# A helical minibinder for a Cyanidiaceae deaminase domain

The target was a CMP/dCMP-type deaminase domain-containing protein from the red algal family Cyanidiaceae. Its binding site centred on a helical stretch near the start of the chain, bordered by loops and a short piece of strand. The structures and binding outcomes described here all came from computation, not measurement.

Target sequence: MERRWVSFGQLSFVQMKTVQTAIDCVSRAYAPYSGFPVGAAVATNDGAVFGGCNVENASYGLSICAERVAIGNLYVNDAVPATEGGRTEPRRITCVAVYAPCVRRRNPDDVFCYPCGACRQVLVEHATPDAELILIGADTNAEQACPTDHALYCRFHVESLTALLPFGFTGEQLPLKDSQEETAFR

Starting binder, 70 residues: MSDEFRELLEEFMFFLFKVFWKAEEIVEEIAKTSENPEEAREIRREIDRLFERMFELFKEFFEELERRLR

Predicted structure:
């Protein structure tokens, strides 16, 4: 499967819902310190979609990224109840979308914004092994108000979510049998 | 292939997407007061499947039309 730039009509319906939700969430961001609003969305294997936006803090270590907000929204609002033992199946996310319309203002050569390393790790905790990440790039300047059909003017790059962590997982984690974090997964 | 044809196809697909997603939103709103939320999830899955089927049929149809009109 070629994961190059695709148009909106080349997405599946779940992918369409996911990217549109991420786009819609951008305007709800609280980003007064950076001026860099981000929208995100996560989709489950049954096609439900939950959005998020970044919520900054004057102490940047306390800022909450859009992806984490979307994950929280998934768990608060999805109707799948906890199983016996109090925990639902943690690997429910099959699709993630991220949109940062102002990315070119920071670097004119950038078209879209990848999740940071910490958010990649958080996303993978809740994602199926084959989960996809959709990066959204605007075809036009992002300083203008988004039109109602803005997604038609975006380009999309679809990648494997787990492929984004080859350096994060392999470079920073001890072998599975040596790590407390690893034992939590087993 | 004509860029105009691709644009029309994209606009048509966006309209179809909005209609189907609106149908899902209505089902979800009704389900908020329902005693049967699992049925609402099943209906959403059925709408998803219907859209995917219709989307593939229309995509194939437009690709064939483009081929014939070239």

The binder met the site with two helices. Its first helix faced target residues including S7, F8, F13 and K17, while its second ran past target F13, M16 and D46. Each trial was compared with the parent sequence, meaning the best design up to that point.

## Trial 1: E24V

Against the parent sequence, E24V was a likely tie in predicted binding, and it was not kept. Binder E24, on the first helix, had formed a salt bridge with target K17, whereas valine made no lasting contact. The bridge seemed dispensable, perhaps because binder F20 now leaned on that lysine and binder W21 gained a hydrogen bond to target D24.

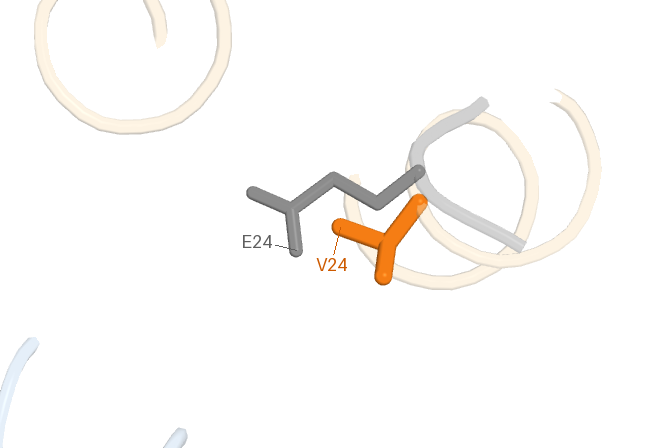
E24V, with the old binder laid onto the new pose and no target residue near enough to draw; close-ups show old side chains gray, new ones orange and target residues blue. Each close-up shows one of several predicted models, with close polar atoms joined by dashes; the text counts only contacts that most of the models share.

## Trial 2: F17V

In silico, the affinity of the F17V variant declined relative to the parent sequence. Binder F17, in the middle of the first helix, had nestled among target F8, F13, M16, K17 and Q20. The variant could not be placed reliably on the target, which suggested that valine was too small to fill this largely hydrophobic patch.

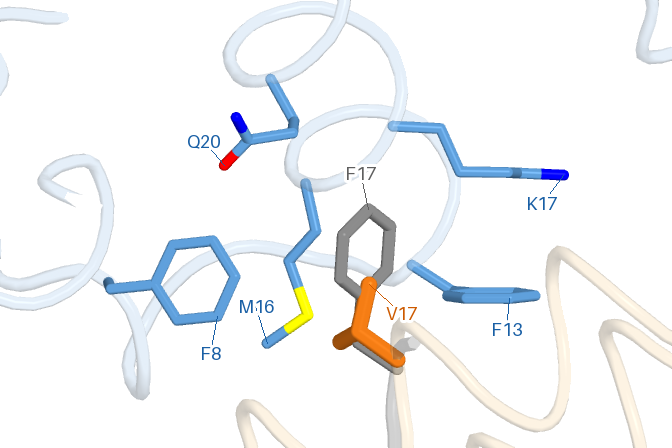
F17V beside target F8, F13, M16, K17 and Q20.

## Trial 3: F14L, F17M, R44M and F51L

With F14L, F17M, R44M and F51L, the binder was predicted to grip the target far worse. The edits removed the rings that had rested on target F8, F13, M16 and L152, along with binder R44's salt bridge to target D46. No dependable binding arrangement emerged, and no single edit could be blamed.

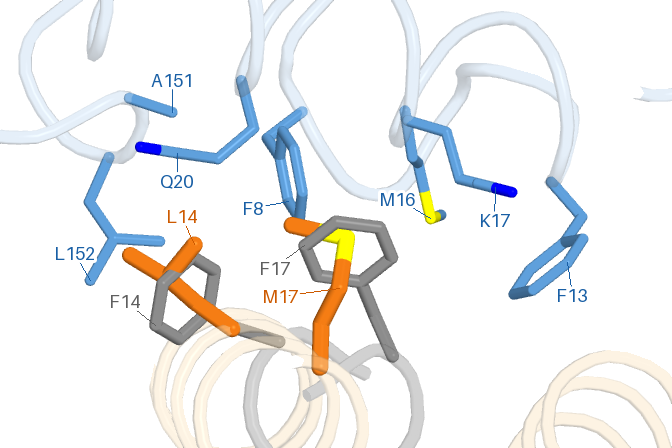
F17M and F14L near target F8, F13, M16 and L152.

## Trial 4: E10D, F17I, E24A and F51W

Once E10D, F17I, E24A and F51W were in the sequence, expected affinity was essentially unchanged, so the parent stayed. Binder D10 preserved the glutamate's hydrogen bonds to target S7 and the G9 backbone. Binder I17 still reached target F8, F13 and M16, though not K17 or Q20. Binder A24 gave up the salt bridge, and W51 retained target F13 but lost M16. In this company, a sizeable aliphatic side chain could apparently replace the ring at position 17.

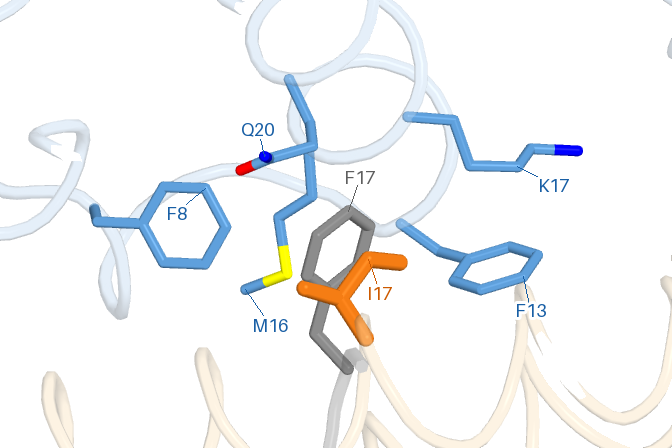
F17I beside target F8, F13, M16, K17 and Q20.

## Trial 5: E10I, F17P, E24R and E52M

E10I, F17P, E24R and E52M together made modelled binding deteriorate sharply versus the parent sequence. No credible complex was found. Proline probably disturbed the first helix, but the set also removed polar partners for target S7, K17 and the F13 backbone, so the causes could not be separated.

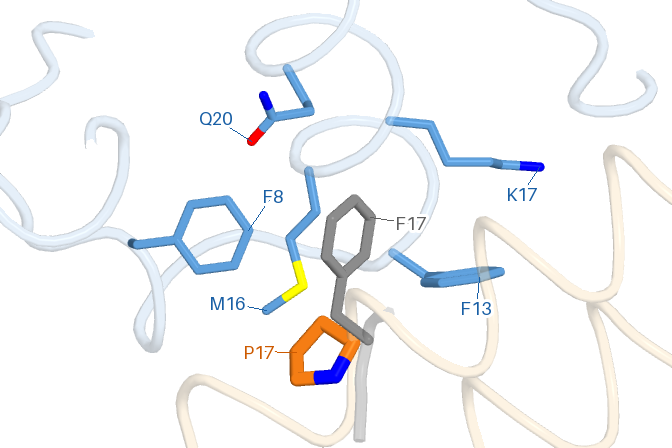
F17P, laid onto the earlier design's pose, with target F8, F13, M16, K17 and Q20.

## Trial 6: E52S

With E52S in place, the binder appeared in the model to outbind the parent sequence, and the edit was carried forward. Binder E52, on the second helix, had hydrogen-bonded to the backbone of target F13, while serine only grazed target F13 and V14. Farther along, binder F55 gained contact with target F13, and binder K59 reached target Q10 and bonded to its backbone. The shorter side chain may have let this helix settle more closely.

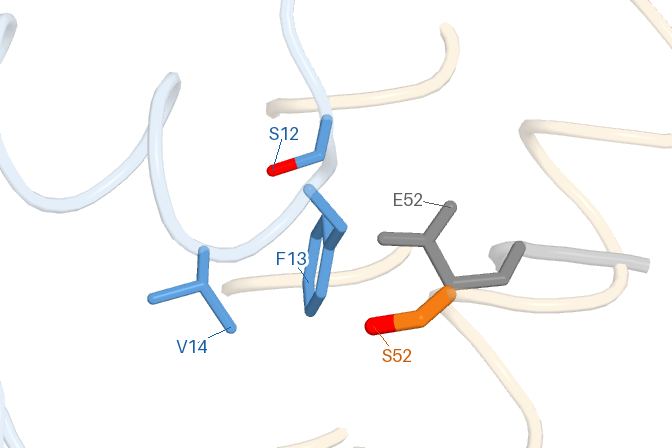
E52S beside target S12, F13 and V14.

## Trial 7: F17K

Against the parent sequence, F17K likely lost by a wide margin in predicted binding. The variant had no trustworthy position on the target. A positive charge was presumably ill suited to the space that phenylalanine had filled, among target F8, F13 and M16 and next to the positive target K17.

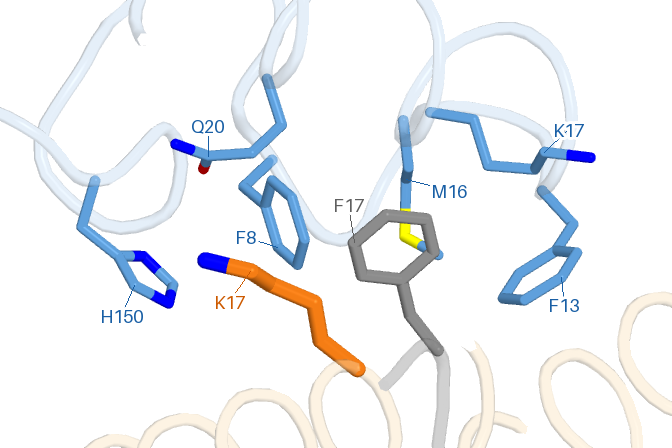
F17K with target F8, F13, M16, K17 and Q20.

## Trial 8: F20L, W21L, F55L and K59R

In silico, affinity with F20L, W21L, F55L and K59R improved over the parent sequence, and all four edits were kept. The leucines preserved most of the aromatic residues' contacts: binder L20 lay against target F13, L21 against target K17, and L55 against target F13 and M16. Binder R59 bonded to the backbone of target G9 and L11, where lysine had used Q10 and L11. Arginine's broad donor group suits backbone carbonyls, but the gain belonged to the set as a whole.

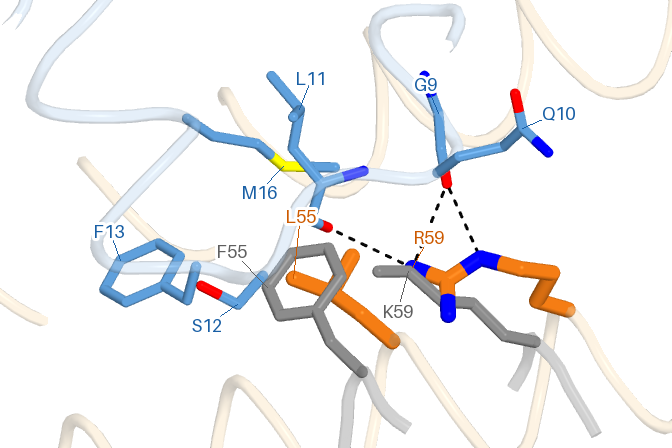
K59R and F55L along target G9, Q10, L11, F13 and M16.

## Trial 9: R41E

With R41E, the binder was predicted to grip the target about the same, and the edit was dropped. On the second helix, binder R41 had paired with target D46 while lying near the like-charged target R91. Glutamate reversed this, pairing with target R91 but approaching target D46 and D78. Attraction and repulsion seemed to offset each other for either charge.

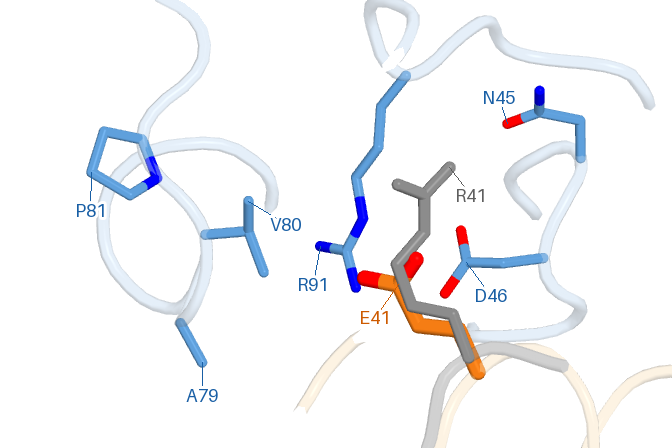
R41E near target D46, V80, P81 and R91.

## Trial 10: R59L

Once R59L was in the sequence, computed affinity was lower. Leucine still touched target Q10, but it could not replace the arginine's hydrogen bonds to the backbone of target G9 and L11. Binder R44 also lost some packing around target D46. The result suggested that position 59 was valuable as a hydrogen-bond donor.

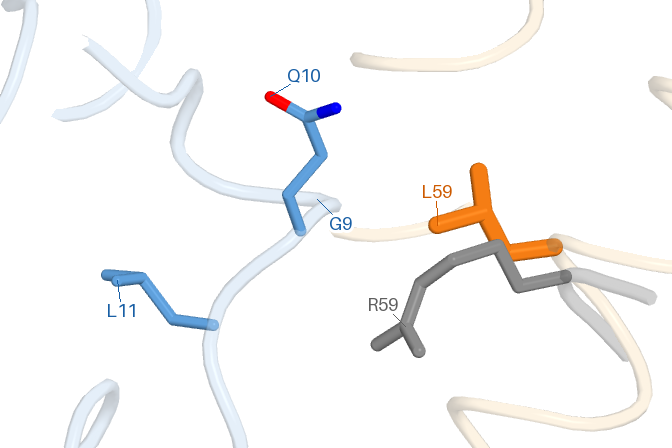
R59L beside target G9, Q10 and L11.

## Trial 11: E10S, F14Y, F51V and R59N

E10S, F14Y, F51V and R59N caused predicted binding to deteriorate greatly versus the parent sequence. Binder S10 merely brushed the target, without the bonds to target S7 and G9. Binder Y14 kept target F8 and L152 but lost T148 and D149. Binder V51 still met target F13, and N59 bonded to target G9 but no longer to L11. These losses may have added up, though their shares were unresolved.

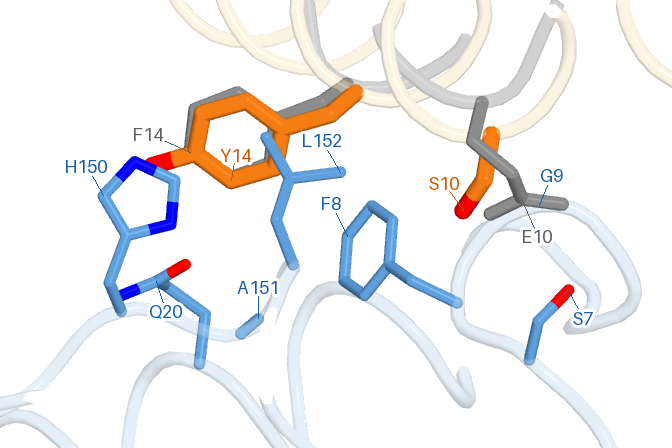
F14Y and E10S near target S7, F8, G9 and L152.

## Trial 12: F17S, E24I, R41G and R44M

With F17S, E24I, R41G and R44M in place, the modelled binder appeared to underperform the parent sequence badly. Its placement was too uncertain to describe. A small polar residue at position 17 fitted the pattern of earlier losses there, but the set also removed salt bridges to target K17 and D46 and put a flexible glycine into the second helix.

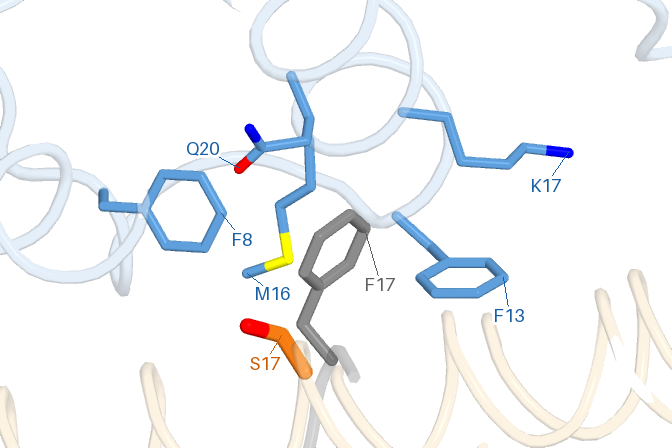
F17S with target F8, F13, M16, K17 and Q20.

## Trial 13: L21W

Against the parent sequence, L21W likely tied on predicted binding, and leucine was retained. The restored tryptophan spread over target F13, K17 and Q20, whereas leucine had touched only the lysine. This wider contact brought no evident benefit, so ring size seemed to matter little here.

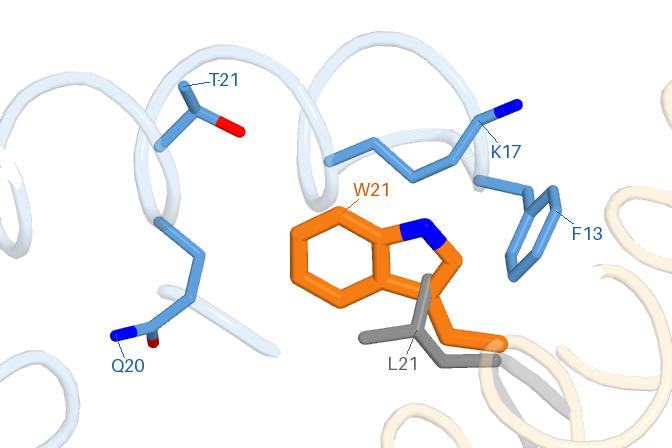
L21W beside target F13, K17, Q20 and T21.

## Trial 14: E10I

In silico, the affinity of the E10I variant fell far below that of the parent sequence. Isoleucine rested against target L152 but could not hydrogen-bond to target S7 or the G9 backbone. Binder M13, L20 and E24 also lost packing contacts. Since aspartate had been tolerated in trial 4 and serine had accompanied a loss, a carboxylate at position 10 probably anchored the first helix.

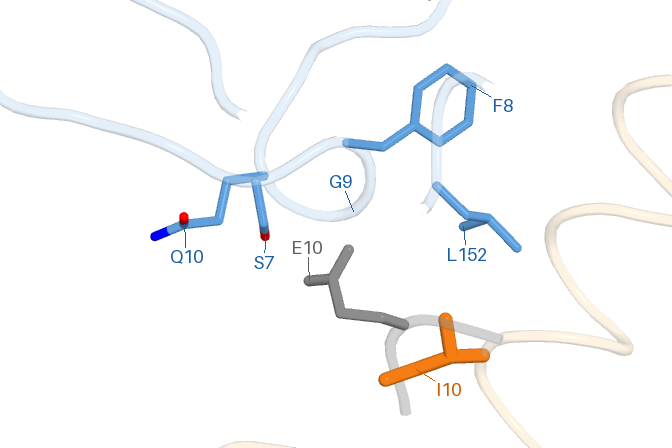
E10I with target S7, F8, G9, Q10 and L152.

## Trial 15: L65I

With L65I, the binder was expected to grip the target about as well as before, and the edit was not adopted. Neither side chain, near the end of the second helix, made persistent contact with the target. Binder R41's salt bridge to target D46 disappeared without apparent cost.

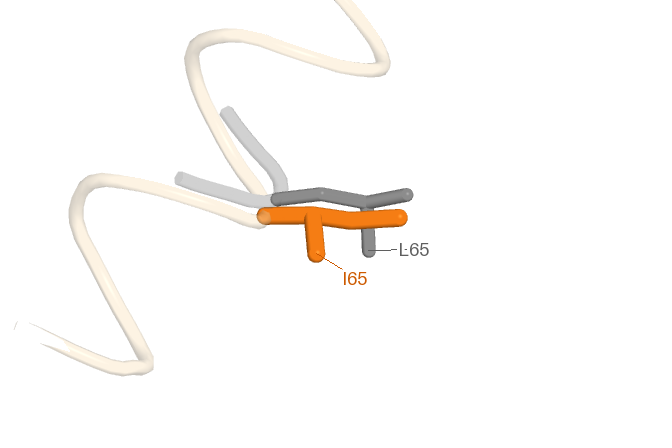
L65I, with no target residue close enough to draw.

## Trial 16: D48N

Once D48N was in the sequence, predicted affinity was higher, and the edit was kept. Binder D48, on the second helix, had touched target V14 and formed a salt bridge with target K17. Asparagine held that lysine by a hydrogen bond and lay against both target F13 and V14, while binder E10 gained a bond to the target F8 backbone. A neutral amide may have been easier to bury beside these hydrophobic residues.

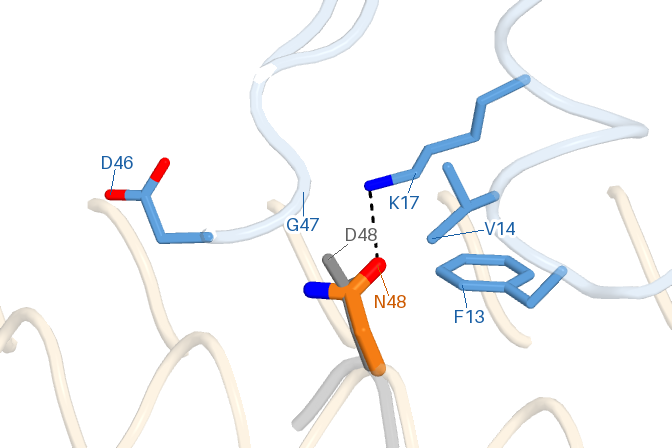
D48N beside target F13, V14, K17 and D46.

## The final design

The best design carried F20L, W21L, D48N, E52S, F55L and K59R. It was predicted to bind far better than the starting binder, with a confidently modelled interface in which binder S52 now bonded to the target F13 backbone.

Final sequence: MSDEFRELLEEFMFFLFKVLLKAEEIVEEIAKTSENPEEAREIRREINRLFSRMLELFREFFEELERRLR

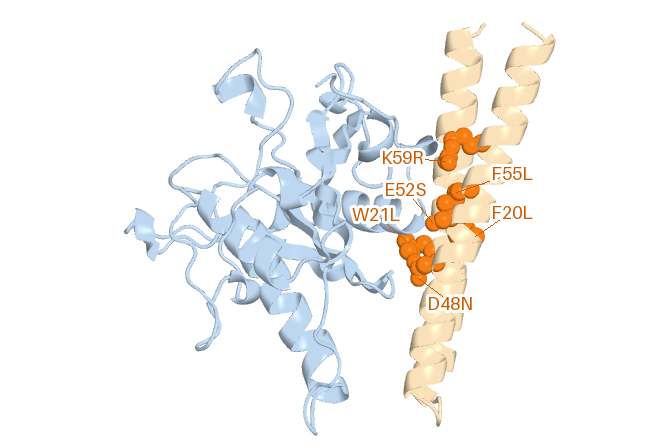
The whole final complex, with the target pale blue, the binder pale orange and side chains that differ from the start as orange spheres.

## What the target wants from a binder

The predictions favored a large hydrophobic side chain at binder position 17, set among target F8, F13 and M16. Phenylalanine served well and isoleucine was tolerated in combination, while valine and lysine each weakened predicted binding. Binder F14 and F51 extended this hydrophobic face, although neither was tested alone, and leucine sufficed at positions 20, 21 and 55.

Around that core, the predictions favored a carboxylate at binder position 10 for target S7 and G9, and a long hydrogen-bond donor at 59 for the nearby target backbone. Aliphatic replacements at either position were costly. Near target F13 and V14, neutral polar residues were preferred to acids, with asparagine at binder position 48 and serine at 52. Reversing the charge at 41, adding bulk at 21 and keeping the salt bridge at 24 made little predicted difference.